Side-chain changes in a minibinder against a MobA-like NTP transferase domain

The target is a MobA-like NTP transferase domain-containing protein from Asticcacaulis, and the sequence used may be one domain of it.

Target sequence: MSLAGIVLCGGKSRRMGVDKAGLIFNGQTWLEVAANTLTAAGAAHILYSGRPDLPGGLGDPVADSGPAGGVLAALMQVGVDVEQVLCVPVDMPELSPDTLRLLAAHKGVGAYFEGEPLPFALRLSPAVLTAARQCVTTAARAPSLRALLRQVGCVEIPVPPGLNLRNLNTPQDVAALKPRA

The site spans helices and adjoining loops, where nonpolar side chains lie among polar groups. The binder is a 66-residue helical minibinder.

Starting design: SEEKIIKLLRRVIETIEVLKKDLAIAKDLGRKGYARLYRKTIKVYKRARKEVKRALREYRAMVRAA

Structure prediction before any mutation:
Amino acid sequence: MSLAGIVLCGGKSRRMGVDKAGLIFNGQTWLEVAANTLTAAGAAHILYSGRPDLPGGLGDPVADSGPAGGVLAALMQVGVDVEQVLCVPVDMPELSPDTLRLLAAHKGVGAYFEGEPLPFALRLSPAVLTAARQCVTTAARAPSLRALLRQVGCVEIPVPPGLNLRNLNTPQDVAALKPRA
Amino acid sequence: SEEKIIKLLRRVIETIEVLKKDLAIAKDLGRKGYARLYRKTIKVYKRARKEVKRALREYRAMVRAA
């Protein structure tokens, strides 16, 4: 099975007044951490949503398209032979490959953890991709990512005990980040 | 396997057809950014269709030669 990774690093990554993708965690940029975590989880190649300046990077298809538009653009470009994607936000550098493997192991269309539309896993089919395009194309304003995931048939699964899905959104969040051993 | 190649080919063909419908919808709604994305994607899938058809022919020739 061909698995691709998507890193969401668009407008949400800039809420701290800096480009979060360039912040450092354990000697690597958050972008590098996200890409390495996806690779360790089995992704054969990585796309970067919201970073048209990078190799494998994509711009937003429409101004103010939100994360749903960024995800759609990435889904259209992962390649015709890709059967599943894993999508992570750049601002969760603490995600582990095992967390992503848990999502990817879901047998249905896709999964995300209760309360958090990122990270998610999604199996690709013409029906799933059509639902995603129609959700985004026909909406009067950009749908939320959760709305997109529900429309294509992804389900919420319980957050495993001890799992931390913390977004790092403030300088205080970044300062509290513990180095990985 | 031949079955995996045929499945991929059918997926590519079906995707092209639904993309053409979505392109028309995007154009009707004035969604120029999405229309451009779908037009580009259709070109990629048409190229892939040609390549997958070639791969299927080559696979069948290889199996007959063995």

At the outset, binder helix 1 runs past target V80, P126 and R133, and binder D22 forms a salt bridge with that arginine. In the binder's loop, R31 hydrogen-bonds to the backbone of target T137 and A139. Helix 2 lays Y34, L37, Y38 and T41 against a patch that includes target V62, L72, A73 and M76. All structures here, and all gains, losses and neutral effects, are computed estimates rather than measurements.

1. What Y34F produces is weaker predicted binding. Binder Y34, in helix 2, rests against target P61, V62, L72 and V136. Phenylalanine lacks only the hydroxyl, yet the candidate cannot be placed reliably on the target, so no new contacts are available to explain the loss. The starting sequence remains the working design.

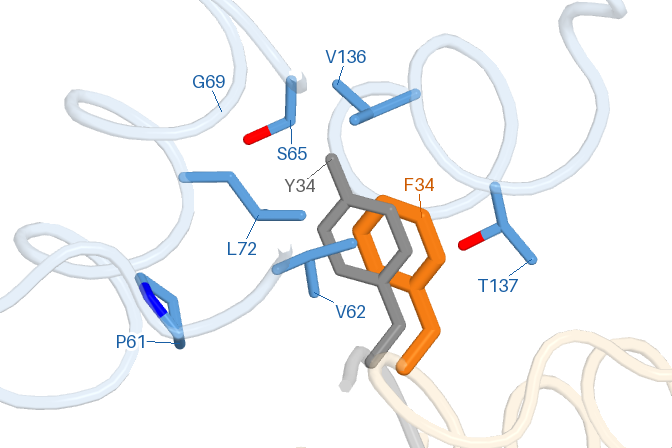
Y34F beside target P61, V62, L72 and V136, with the old side chain gray, the new one orange and target residues blue. Dashes in these pictures mark polar contacts in a single prediction; the text goes by what most predictions agree on, which may be fewer bonds.

2. With A26T, the binder is predicted to hold the target less firmly. Alanine and threonine at this helix 1 position both only graze target T137. Binder Y34 and Y38 gain packing, but L8, V12 and E14 lose their respective contacts with target D81, V80 and P126. The branched side chain may shift how helix 1 sits. Alanine stays.

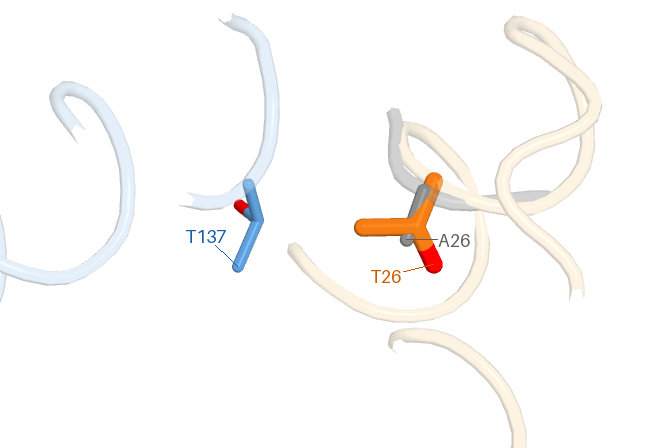
A26T beside target T137.

3. Upon T41Q, the complex is expected to form far more readily. Both residues lie against target M76 from helix 2. Binder Y38 now also reaches that methionine, while Y34 leaves target P61. Glutamine is longer and suits a helix better than threonine, which may improve the fit, although these small contact shifts hardly explain so large a gain. The change enters the working design.

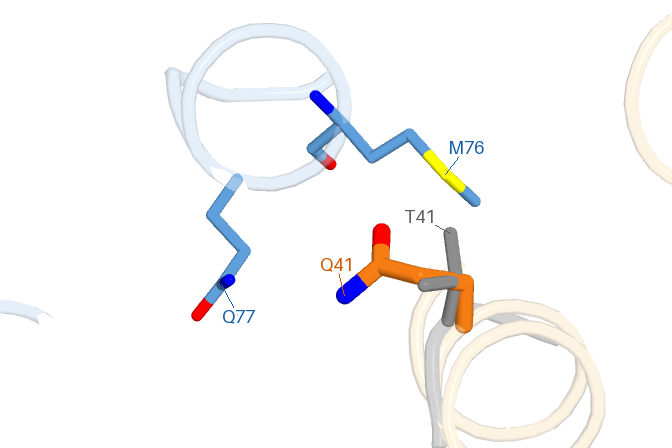
T41Q beside target M76 and Q77.

4. Introducing L19P is predicted to lower binding sharply. Proline keeps the leucine's contact with target R133, but binder R11 leaves target P126 and binder L29 leaves target T137. New contacts, including a salt bridge from binder K7 to target E83, do not compensate. Proline lacks a backbone amide hydrogen and probably distorts helix 1, and the change is dropped.

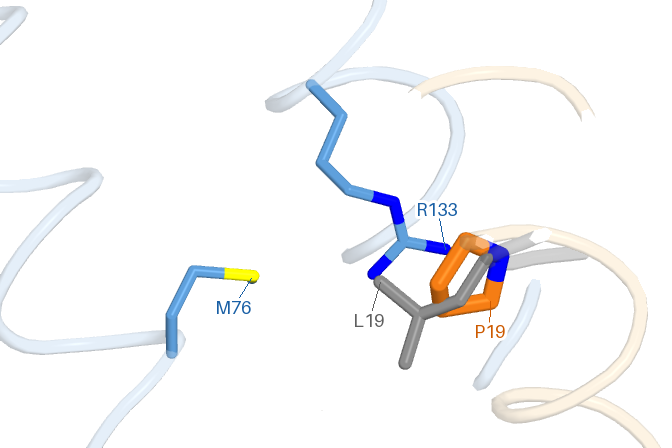
L19P beside target M76 and R133.

5. If Y34E is introduced, binding is expected to weaken greatly. In the working design the tyrosine meets target V62, L72, V136 and T137, whereas the candidate has no dependable bound arrangement. A likely cause is the exchange of an aromatic ring for a charge on a mostly nonpolar surface. Tyrosine is retained.

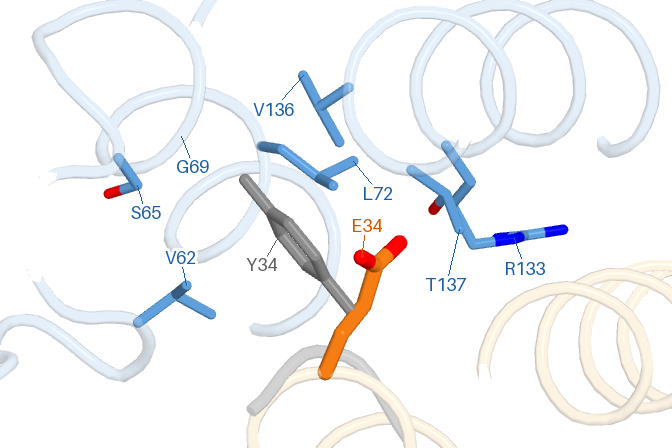
Y34E laid onto the earlier design's pose, near target V62, L72, V136 and T137.

6. The prediction for D22H is that binding is far down. Binder D22, in helix 1, pairs with target R133 and hydrogen-bonds to target Q134. With histidine, the binder's position on the target is uncertain. A largely neutral ring presumably cannot replace the carboxylate opposite arginine, and aspartate stays.

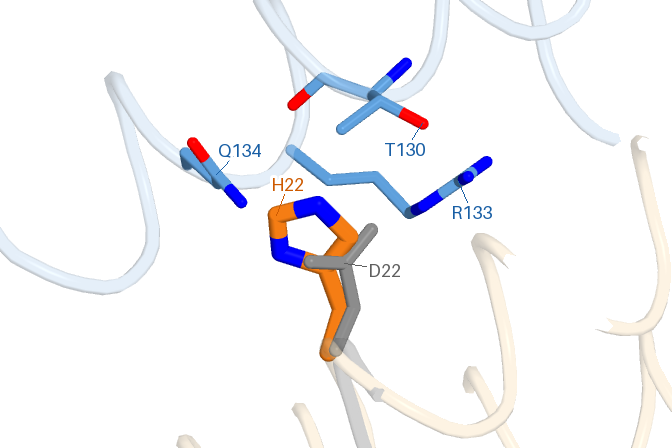
D22H laid onto the earlier design's pose, near target T130, R133 and Q134.

7. What V18A produces is tighter computed binding. The valine, in helix 1, skims target P126, T130 and R133, and alanine skims only the last two. Meanwhile binder R11 gains hydrogen bonds to the backbone of target V80 and L124. A small, helix-favoring residue may let the helix settle so that R11 reaches these loops. The change is carried forward.

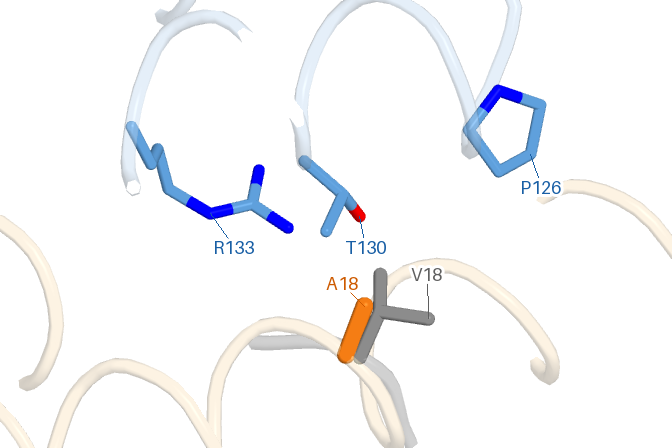
V18A beside target P126, T130 and R133.

8. With D22H, now alongside A18, the modelled binder holds the target far less firmly. Histidine lies against target T130, R133 and Q134 and hydrogen-bonds to both the side chain and backbone of Q134. The salt bridge is gone, however, as are the bonds from binder R11 to target V80 and L124. Added neutral contacts appear to be a poor substitute for the charge pair. The working design is unchanged.

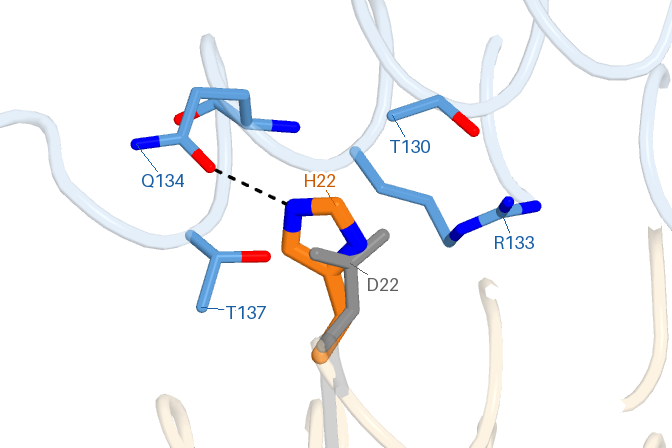
D22H beside target T130, R133, Q134 and T137.

9. Upon T15N, the complex is predicted to form more readily. Threonine in helix 1 only brushes target P126, whereas asparagine sits against it, and binder R11 adds contact with target E83. The amide side chain may fit this spot more closely while leaving R11 well placed. The working design takes up N15.

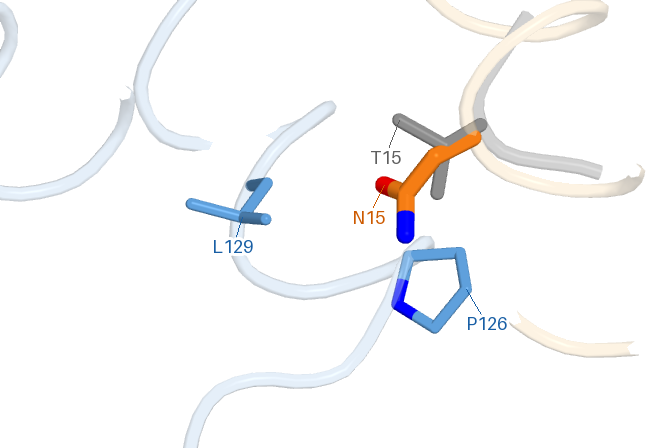
T15N beside target P126 and L129.

10. Introducing N15D is expected to lower binding. Aspartate preserves the contact with target P126, but binder R11 loses its backbone bonds to target V80 and L124 and its packing with target E83. A new bond from binder Q41 to the backbone of target M76 does not make up for this. Since the two side chains are similar in shape, the added charge is the likely cause. Asparagine stays.

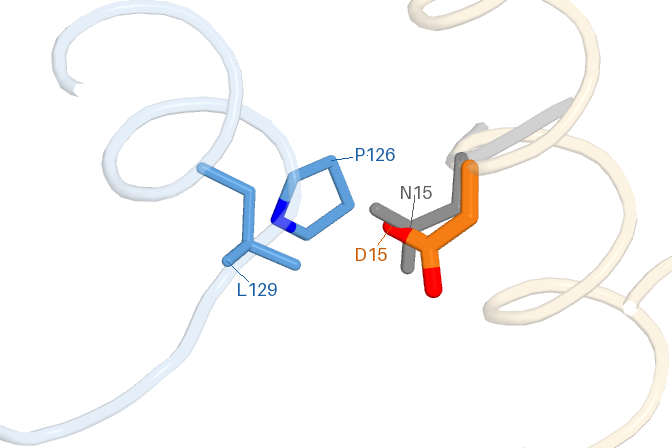
N15D beside target P126 and L129.

11. If Y34F is introduced into the present working design, predicted binding stays about the same. Phenylalanine keeps the contacts with target V62, L72 and V136 and adds T137. The ring seems sufficient here, although the loss in candidate 1 suggests that tolerance depends on the rest of the binder. The change is not adopted.

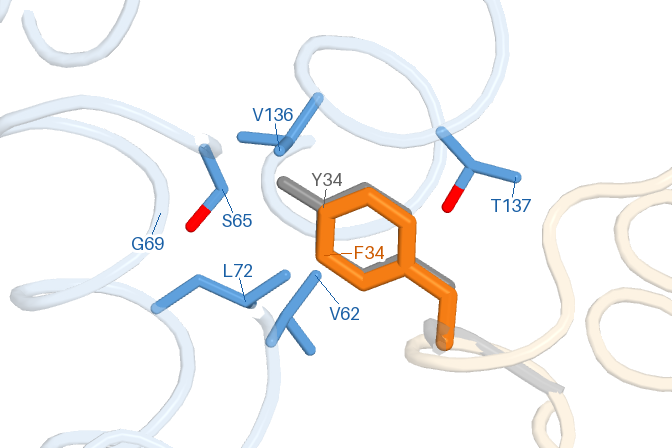
Y34F beside target V62, L72, V136 and T137.

12. For D22Y, computed binding is steeply down. Aspartate supplies the salt bridge to target R133 and the hydrogen bond to target Q134, while the tyrosine candidate finds no convincing placement. As with histidine, a bulky ring replaces a compact anion, and both size and lost charge may matter. D22 is kept.

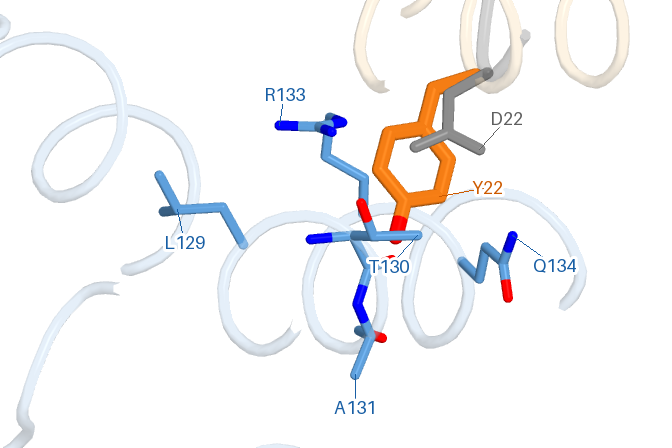
D22Y laid onto the earlier design's pose, near target T130, R133 and Q134.

13. What Y38F produces is essentially unaltered predicted binding. Binder Y38, in helix 2, lies against target M76 and R133 and hydrogen-bonds to target T137 and the R133 backbone. Phenylalanine gives up these bonds but keeps the packing and extends it to T137. Binder R11 also loses its bond to target V80. The ring appears to matter more than the hydroxyl, and the working design keeps tyrosine.

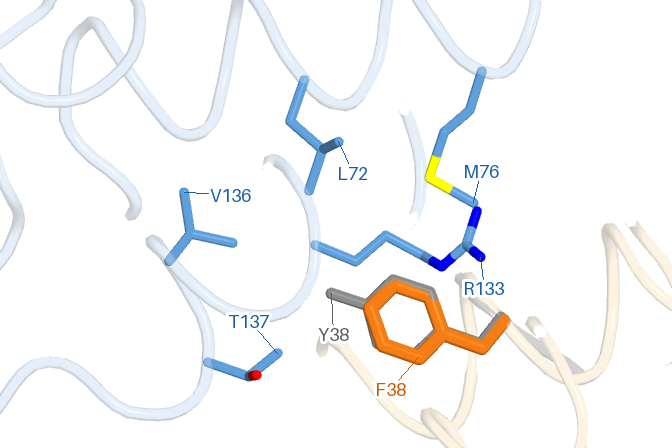
Y38F beside target M76, R133 and T137.

14. With N15W, the binder is expected to hold the target less firmly. Tryptophan spreads beyond target P126 to V80, L124 and L129. However, binder R11 loses its contact with target E83 and its bond to target L124, and binder E14 leaves target P126. The large ring may win its contacts by displacing its neighbors. N15 remains.

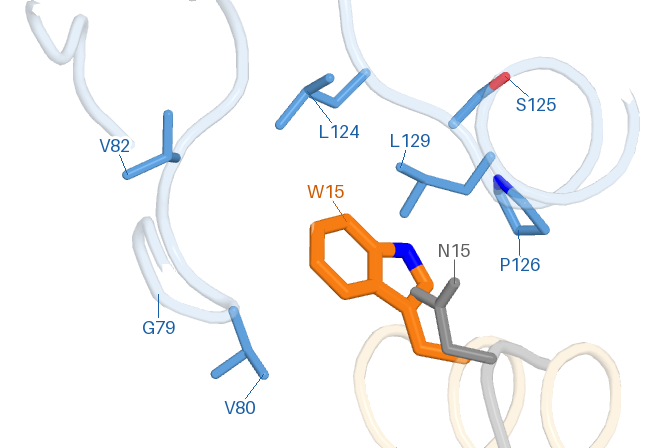
N15W beside target V80, L124, P126 and L129.

15. Upon R10E, the complex is predicted to form about as readily. Neither residue at this helix 1 position makes lasting contact with the target, which probably explains why reversing the charge matters so little. The change is not carried forward.

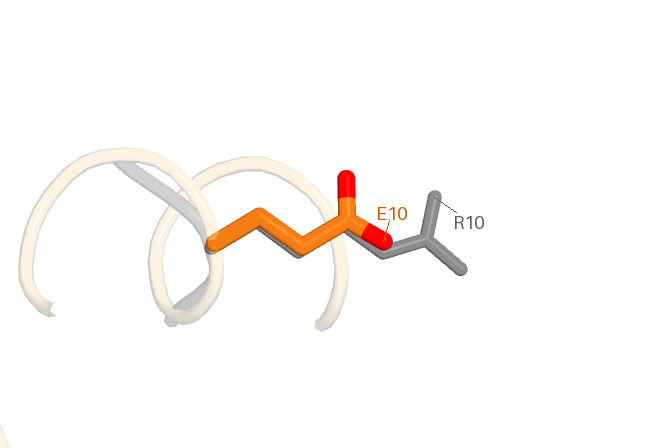
R10E, with no target residue close enough to be drawn.

16. Introducing A18N is predicted to leave binding roughly intact. Alanine lightly touches target T130 and R133, whereas asparagine hydrogen-bonds to T130. The new bond may merely repay the cost of taking the amide out of water. Alanine stays.

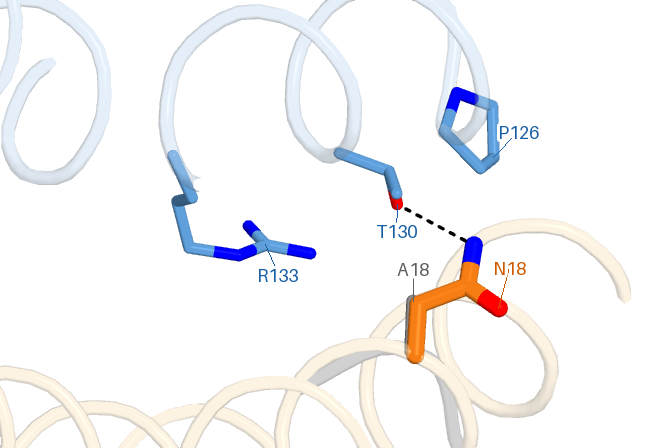
A18N beside target P126, T130 and R133.

The best design overall is candidate 9, which combines T41Q, V18A and T15N. Its predicted binding is far better than that of the starting design, and its interface is modelled with confidence.

Final design: SEEKIIKLLRRVIENIEALKKDLAIAKDLGRKGYARLYRKQIKVYKRARKEVKRALREYRAMVRAA

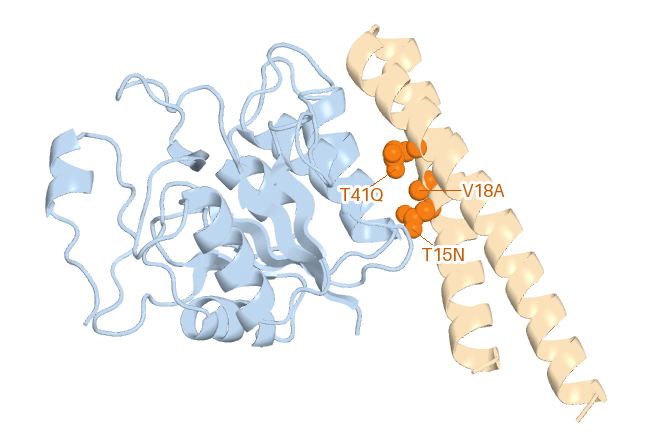
The whole final complex, with the target pale blue, the binder pale orange and the side chains from T15N, V18A and T41Q as orange spheres.

On binder helix 1, the predictions favor aspartate at position 22, opposite target R133 and Q134, with leucine at 19. They prefer alanine or asparagine to valine at 18, and asparagine to threonine, aspartate or tryptophan at 15. These preferences may partly reflect the freedom of binder R11 to reach the backbone of target V80, V82 and L124.

On helix 2, they favor glutamine over threonine at 41, against target M76, and an aromatic ring at 34, against target V62, L72 and V136. Tyrosine is the safer choice at 34, while either tyrosine or phenylalanine serves at 38. Binder R31, L37 and Y45 also contact the target, but their preferences are untested. The changes to avoid most, by prediction, are proline at 19, histidine or tyrosine at 22, and glutamate at 34. Extra contacts alone do not ensure better predicted binding, particularly when existing ones are lost in exchange.